# Shaping a minibinder against an archaeal JAB domain protein

The target is a JAB domain-containing protein from Archaea, and the sequence used here may represent just one domain of it.

Target sequence: MRRREVVVNRSVIRSILDYAKACHPKEGILLLKGSLSKNRITVNEVEIPPLAVHGFGFSNFPLHMLPLDFSVVGTAHSHPSGVLRPSITDLNKFYGRIMIIAAYPYRSEENVAVFDREGRLIEYEVVSDV

The site consists mostly of loops, with an exposed hydrophobic stretch and arginines nearby. The binder is a helical miniprotein of 63 residues.

Starting binder sequence: SRAEQQAYLIRLKRRLVRQHGPEEGFRRFQQEAARNRDLAEILVDHGYMTEDEAEEYAREAAQ

A model of the two together, with the target as the first chain:
Amino acid sequence: MRRREVVVNRSVIRSILDYAKACHPKEGILLLKGSLSKNRITVNEVEIPPLAVHGFGFSNFPLHMLPLDFSVVGTAHSHPSGVLRPSITDLNKFYGRIMIIAAYPYRSEENVAVFDREGRLIEYEVVSDV
Amino acid sequence: SRAEQQAYLIRLKRRLVRQHGPEEGFRRFQQEAARNRDLAEILVDHGYMTEDEAEEYAREAAQ
């Protein structure tokens, strides 16, 4: 089994929505930080990626130039279009184990969804920050 | 433990990059990690190798 329970801190959801609003009408992208185990993916922080990453998709970025950072678990990005599903281009840029999409109007968790590398919707739990 | 495996992977990459340069060292790092299913899974989990690459490298190691 490669599926894991996905748990996201509420502050992460808020940060994604706020960042998406700030970038609108342009797409925003964030790195998701947390931990991975056999049974669980925890997301407790976001990080604005380096500018070099913004110009390239993760699938096209030379992996040998990335430092090993085992706290990065995936990415989040925004859809100004309001479409809460990944495009084929999004899947080609997939990095880590999960992709979070936040869709316009970026008002609440209803505008957020989590996907795996094949674009399948993953259920997740939002928890209070610790 | 996974933390010990992650620490090993950091040391392994550092050694191979020092020995072979960034590009070839990284390739050898991926190949070496793929010899162990748990280590390969860590690299796949964090985006340093695709599942297809891990399968391919494991096949090559078995030959």

In the starting complex, side chains from the binder's first three helices gather around target Leu68 and Phe70. Binder helix 2 also meets target His64, while helix 3 reaches target Leu36, Arg4 and Arg97. All structures and outcomes here are computed, not measured, so the effects on binding are predictions that no experiment has tested.

Each trial mutates the reference, meaning the best design so far, and mutations carry forward only if the variant improves on it.

## Around target Phe70 and His64

Trial 1 makes Q6V in binder helix 1, which is expected to hurt. In the reference, binder Gln6 lies against target Phe70; with valine, the binder has no reliably modeled position on the target. Valine is more hydrophobic, but it is also shorter and branches at its beta carbon, so it may reach the ring poorly and suit the helix less well.

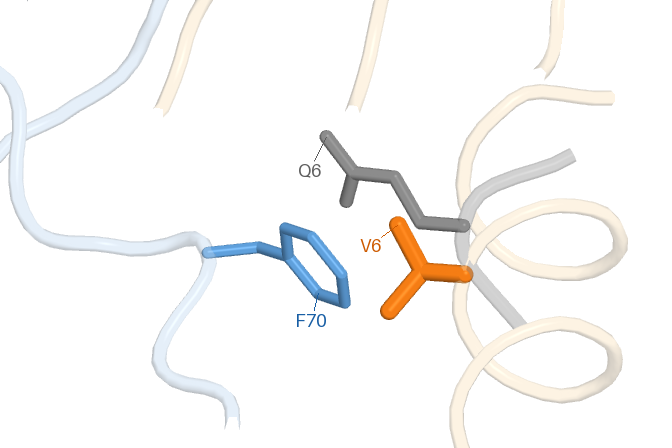
Q6V beside target Phe70, with the old side chain in gray, the new one in orange and the target residue in blue. Only one of the repeated predictions is pictured each time, with dashes for its possible hydrogen bonds; the description keeps to bonds found in a majority of the models.

Trial 2 combines E23I/L43W and gives a far poorer predicted binder. Binder Glu23, in helix 2, originally rests against target His64, and binder Leu43, in helix 3, against target Phe70. The variant's placement is too uncertain to reveal new contacts. A bulky tryptophan could crowd the space around Phe70, but this trial cannot separate the two mutations.

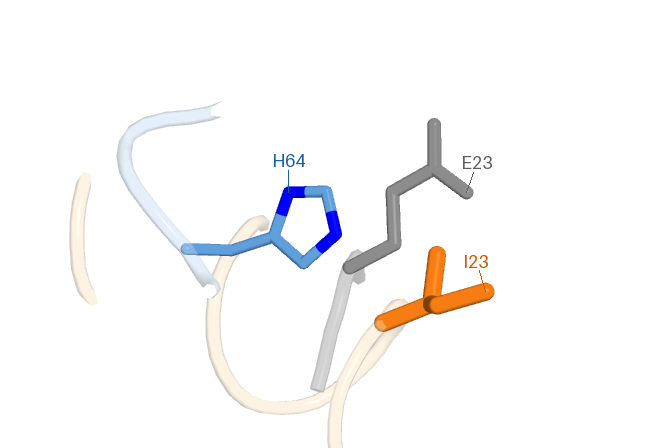
E23I near target His64, with the variant laid onto the earlier design's pose.

In trial 3, L43N alone underperforms in silico. Leucine's nonpolar contact with target Phe70 gives way to a complex that cannot be modeled with confidence. Asparagine has roughly leucine's shape but is polar, so a likely explanation is the cost of drawing an amide out of water into hydrophobic surroundings.

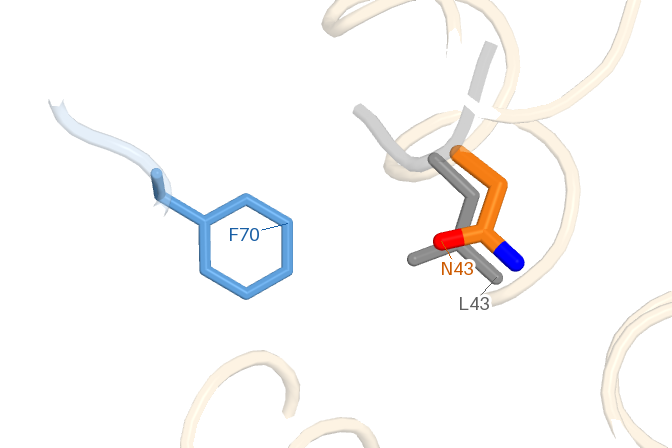
L43N and the nearby target residue Phe70.

## The rim at target Leu36 and Arg97

Trial 4 introduces R2W near the start of helix 1, and the mutation is computed to be unfavorable. Binder Arg2 touches target Leu36 and hydrogen-bonds to its backbone, whereas tryptophan finds no lasting partner. Binder Tyr48 also loses its hydrogen bond to the backbone of target Pro67. A flexible hydrogen-bond donor may fit this edge more readily than a rigid ring does.

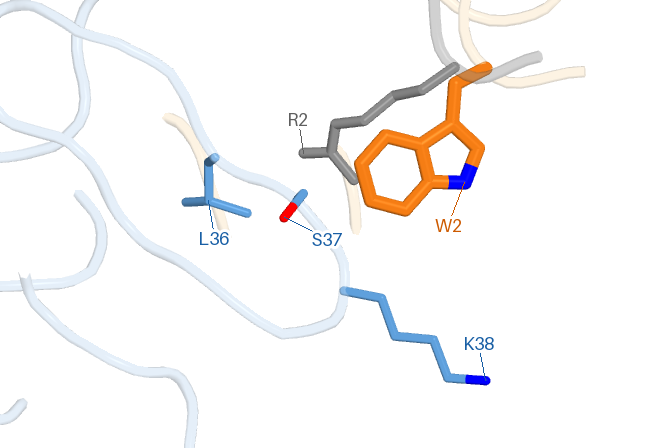
R2W with target Leu36, Ser37 and Lys38.

D45Q, in trial 5, leaves predicted binding about the same. Binder Asp45, in helix 3, forms salt bridges with target Arg4 and Arg97; neutral Gln45 instead hydrogen-bonds to Arg97 through its own backbone. Other losses include the salt bridge from binder Glu41 to target Arg4. Meanwhile, binder Lys13, Pro22 and Gly47 gain contacts with target His64, Met65 and Arg117, respectively. These gains may offset the losses, and the reference keeps Asp45.

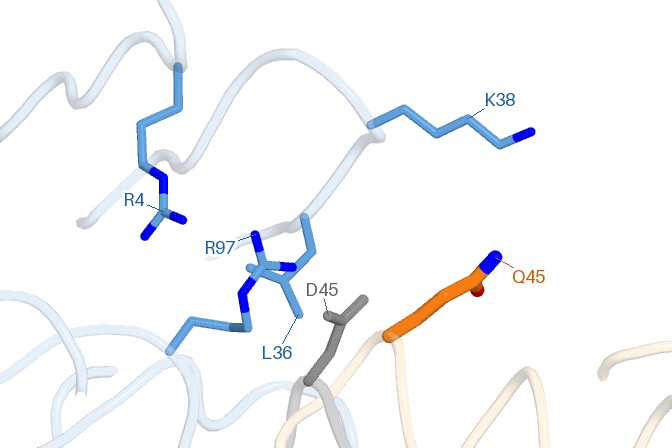
D45Q among target Arg4, Leu36, Lys38 and Arg97.

## Along the target's hydrophobic loop and its charged border

Trial 6 tests K13I in helix 1 and yields a poorer predicted binder. Binder Lys13 lies along target Leu68 and donates a hydrogen bond to the backbone of target Leu66. No dependable arrangement emerges with isoleucine, so the cause is uncertain, though its beta-branched shape may fit poorly against this loop.

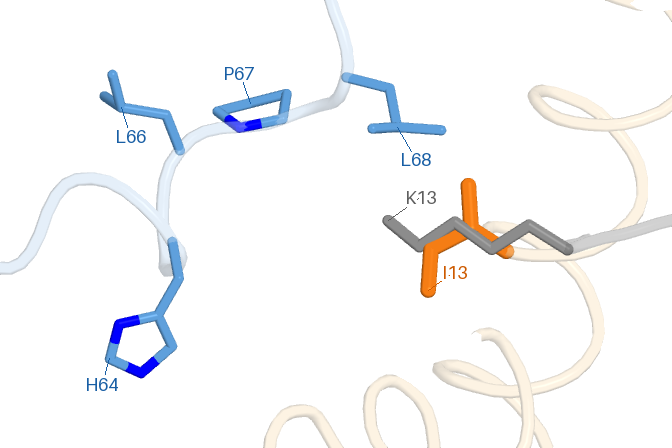
K13I facing target His64, Leu66, Pro67 and Leu68.

The L9V mutation of trial 7 is expected to hurt. Binder Leu9, also in helix 1, contacts target Phe70, and shortening it leaves the binder without a well-defined placement. Both residues are hydrophobic, which suggests that reach, or leucine's greater preference for helices, matters here.

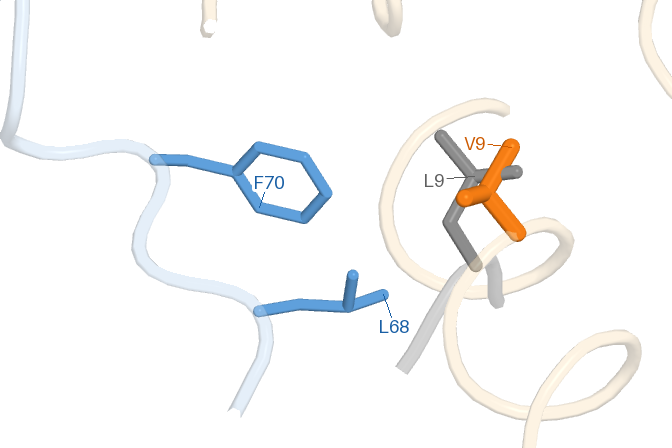
L9V alongside target Leu68 and Phe70.

Trial 8 makes L43M, which is computed to be roughly neutral. Methionine does not hold leucine's contact with target Phe70, and binder Tyr48 loses its hydrogen bond to target Pro67. Given the result with asparagine, a nonpolar residue of moderate size may be enough here, perhaps because it supports the binder's own core. Leu43 stays.

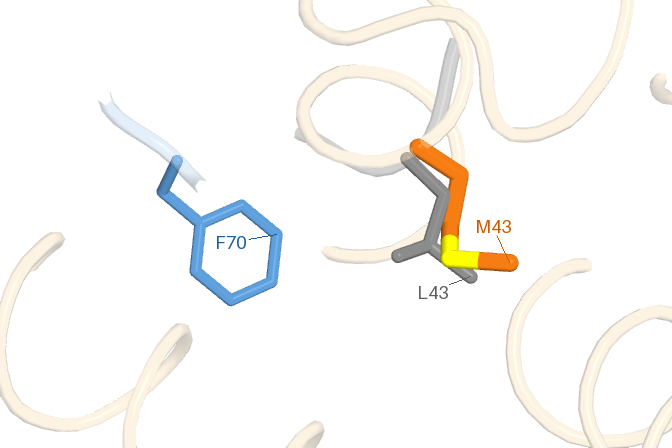
L43M next to target Phe70.

With D45S, trial 9 underperforms in silico. Like glutamine, serine gives up the salt bridges to target Arg4 and Arg97 and makes a backbone hydrogen bond to Arg97. Binder Tyr48 gains contact with target Tyr95, but binder Arg2, Glu41 and His46 lose polar links to target Leu36, Arg4 and Val72, respectively. Since glutamine is tolerated, lost charge alone cannot explain the result; serine may compensate less well or weaken the helix.

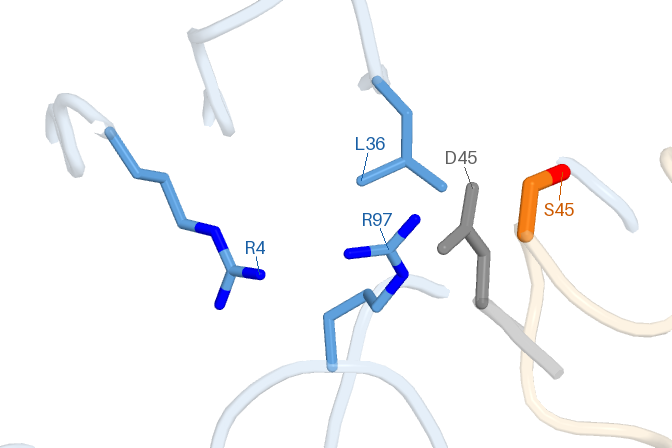
D45S with target Arg4, Leu36 and Arg97.

Trial 10, K13Y, is computed to be unfavorable. Tyrosine keeps the contact with target Leu68 but hydrogen-bonds to the backbone of target His64 instead of Leu66. Farther away, binder Asp45 gains a salt bridge with target Arg2 and stops nestling against target Arg97, while the binder's own Arg2 and Glu41 lose their polar links. The long aromatic side chain may shift how the binder sits.

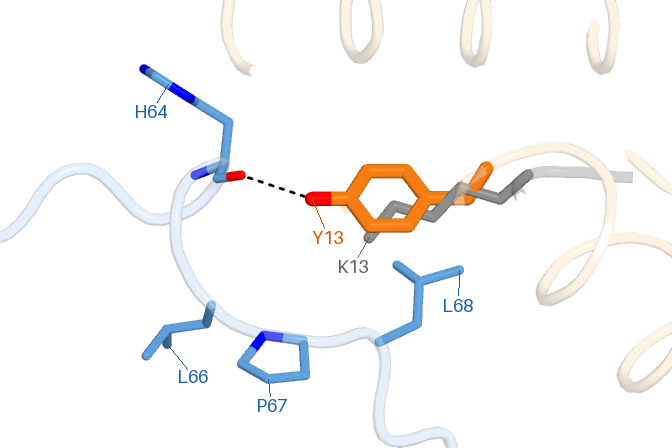
K13Y beside target His64, Leu66, Pro67 and Leu68.

## The stretch from target His64 to Leu68

Trial 11 pairs Y8E/F26W, and the variant outperforms the reference in silico. Binder position 8, in helix 1, has no persistent target contact before or after. In helix 2, Phe26 touches target Leu63 and His64, whereas Trp26 touches only His64. Binder Pro22 and Tyr48 gain contacts with target Met65 and Tyr95, respectively, while binder Arg2, Glu41 and Asp45 give up some rim interactions. The broader ring may cover His64 better, or Glu8 may benefit the binder's helix, but neither effect is isolated. Both mutations enter the reference.

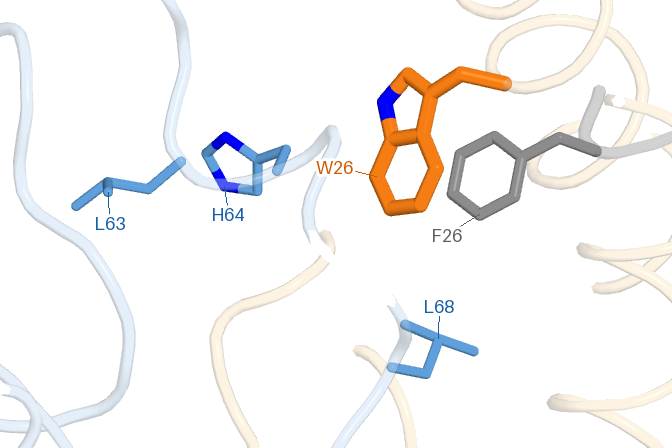
F26W with target Leu63, His64 and Leu68.

On that background, trial 12 adds K13H, which is expected to help. Histidine retains the contact with target Leu68 without lysine's hydrogen bond to Leu66, and binder Thr50 now meets target Arg117. That hydrogen bond therefore appears dispensable. A compact polar ring may fit where branched isoleucine and longer tyrosine do not, although those were tried on the starting design. His13 is carried forward.

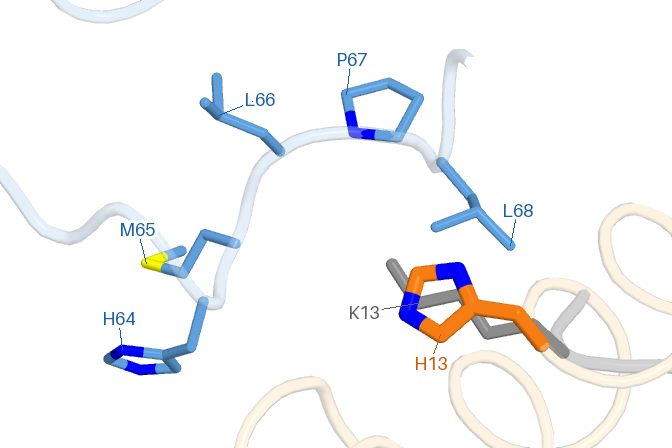
K13H alongside target His64, Met65, Leu66, Pro67 and Leu68.

Predicted binding is essentially unchanged by E23V in trial 13. Binder Glu23 rests against target His64, while valine only grazes it. This contact probably contributes little, at least with binder Trp26 also present at His64. The reference retains Glu23.

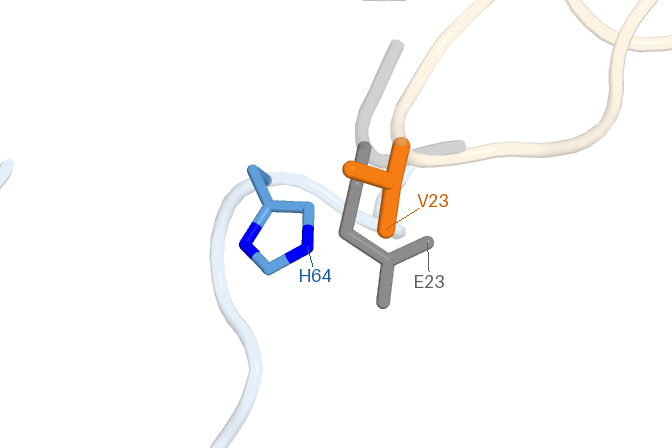
E23V near target His64.

## The binder's loop and the hydrophobic center

Trial 14 places T50P in the loop after helix 3, producing a poorer predicted binder. Threonine's contact with target Arg117 disappears, although binder Trp26 gains one with target Leu68. Proline restricts the backbone and removes its amide hydrogen, so the cost may come from an altered loop shape as well as the missing contact.

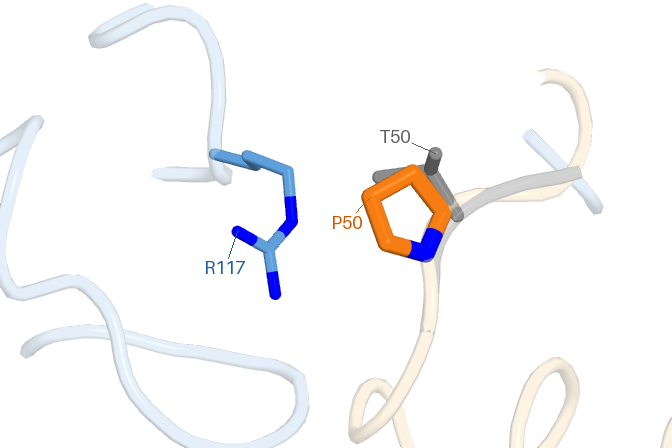
T50P and target Arg117.

In trial 15, Q6F/F29Q is computed to be strongly unfavorable. In the reference, binder Gln6 contacts target Phe70, and binder Phe29, in helix 2, contacts target Leu68. The variant cannot be placed reliably. Phenylalanine may crowd position 6, and glutamine may weaken the hydrophobic packing at position 29, but their separate effects are unknown.

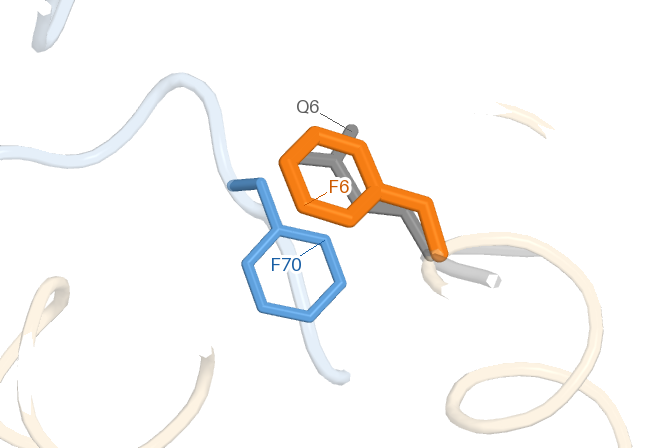
Q6F beside target Phe70.

Trial 16 makes Y48F in the loop after helix 3, and the result is a far better predicted binder. Binder Tyr48 sits against target Leu68, Phe70 and Tyr95 and hydrogen-bonds to the backbone of target Asp69. Phenylalanine loses that bond, keeps the packing and extends it to target Asp69 and Gly96. Binder Gly47 gains a hydrogen bond between its backbone and that of Gly96, binder His13 reaches target Pro67, and binder Asp45 forms a salt bridge with target Arg97. Removing the hydroxyl plausibly lets the ring settle more closely and avoids the cost of burying a polar group. The mutation is kept.

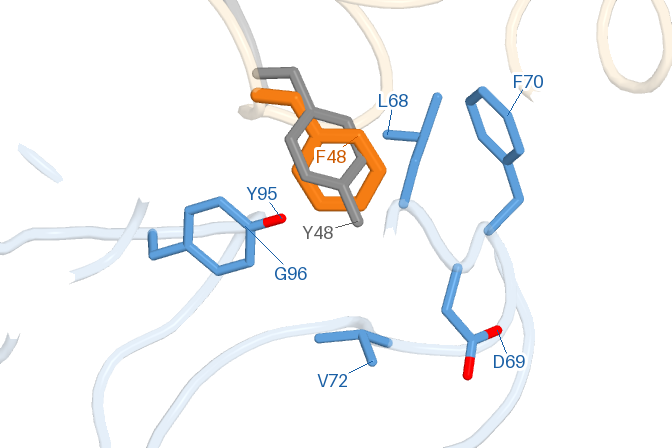
Y48F among target Leu68, Asp69, Phe70, Val72, Tyr95 and Gly96.

## The interface as a whole

The best design carries Y8E/K13H/F26W/Y48F and far outperforms the starting binder in silico, with a confidently modeled interface.

Final binder sequence: SRAEQQAELIRLHRRLVRQHGPEEGWRRFQQEAARNRDLAEILVDHGFMTEDEAEEYAREAAQ

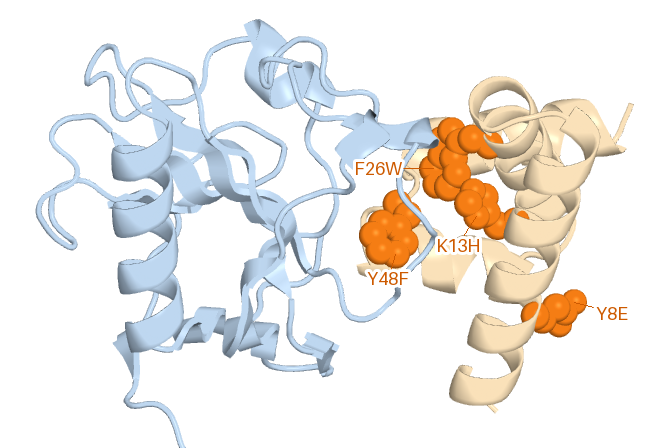
The whole final complex, with the target in pale blue, the binder in pale orange and the side chains that differ from the start as orange spheres.

The predictions favor a close, largely nonpolar fit around target Leu68 and Phe70. Binder Gln6, Leu9, Ile10, Ile42, Leu43 and His46 surround Phe70, while Ile10, His13 and Phe29 meet Leu68. Binder Phe48 spans both and reaches target Tyr95 and Gly96, and the preference for a ring without a hydroxyl here is the strongest isolated gain. Position 13 does best with compact histidine, positions 6 and 9 prefer their longer side chains to valine, and position 43 accepts leucine or methionine.

Toward the edges, the favored design sets binder Trp26 against target His64, a choice supported only together with Glu8. Binder Asp45 pairs with target Arg4 and Arg97, and binder Thr50 meets target Arg117. There is some latitude here, since glutamine at 45 and valine at 23 each leave predicted binding about level.

The models argue against valine at binder positions 6 and 9, isoleucine or tyrosine at 13, asparagine at 43, serine at 45, tryptophan at 2 and proline at 50, and strongly against the pairs E23I/L43W and Q6F/F29Q. Along the target's hydrophobic loop, they favor a well-fitting side chain even at the price of a hydrogen bond.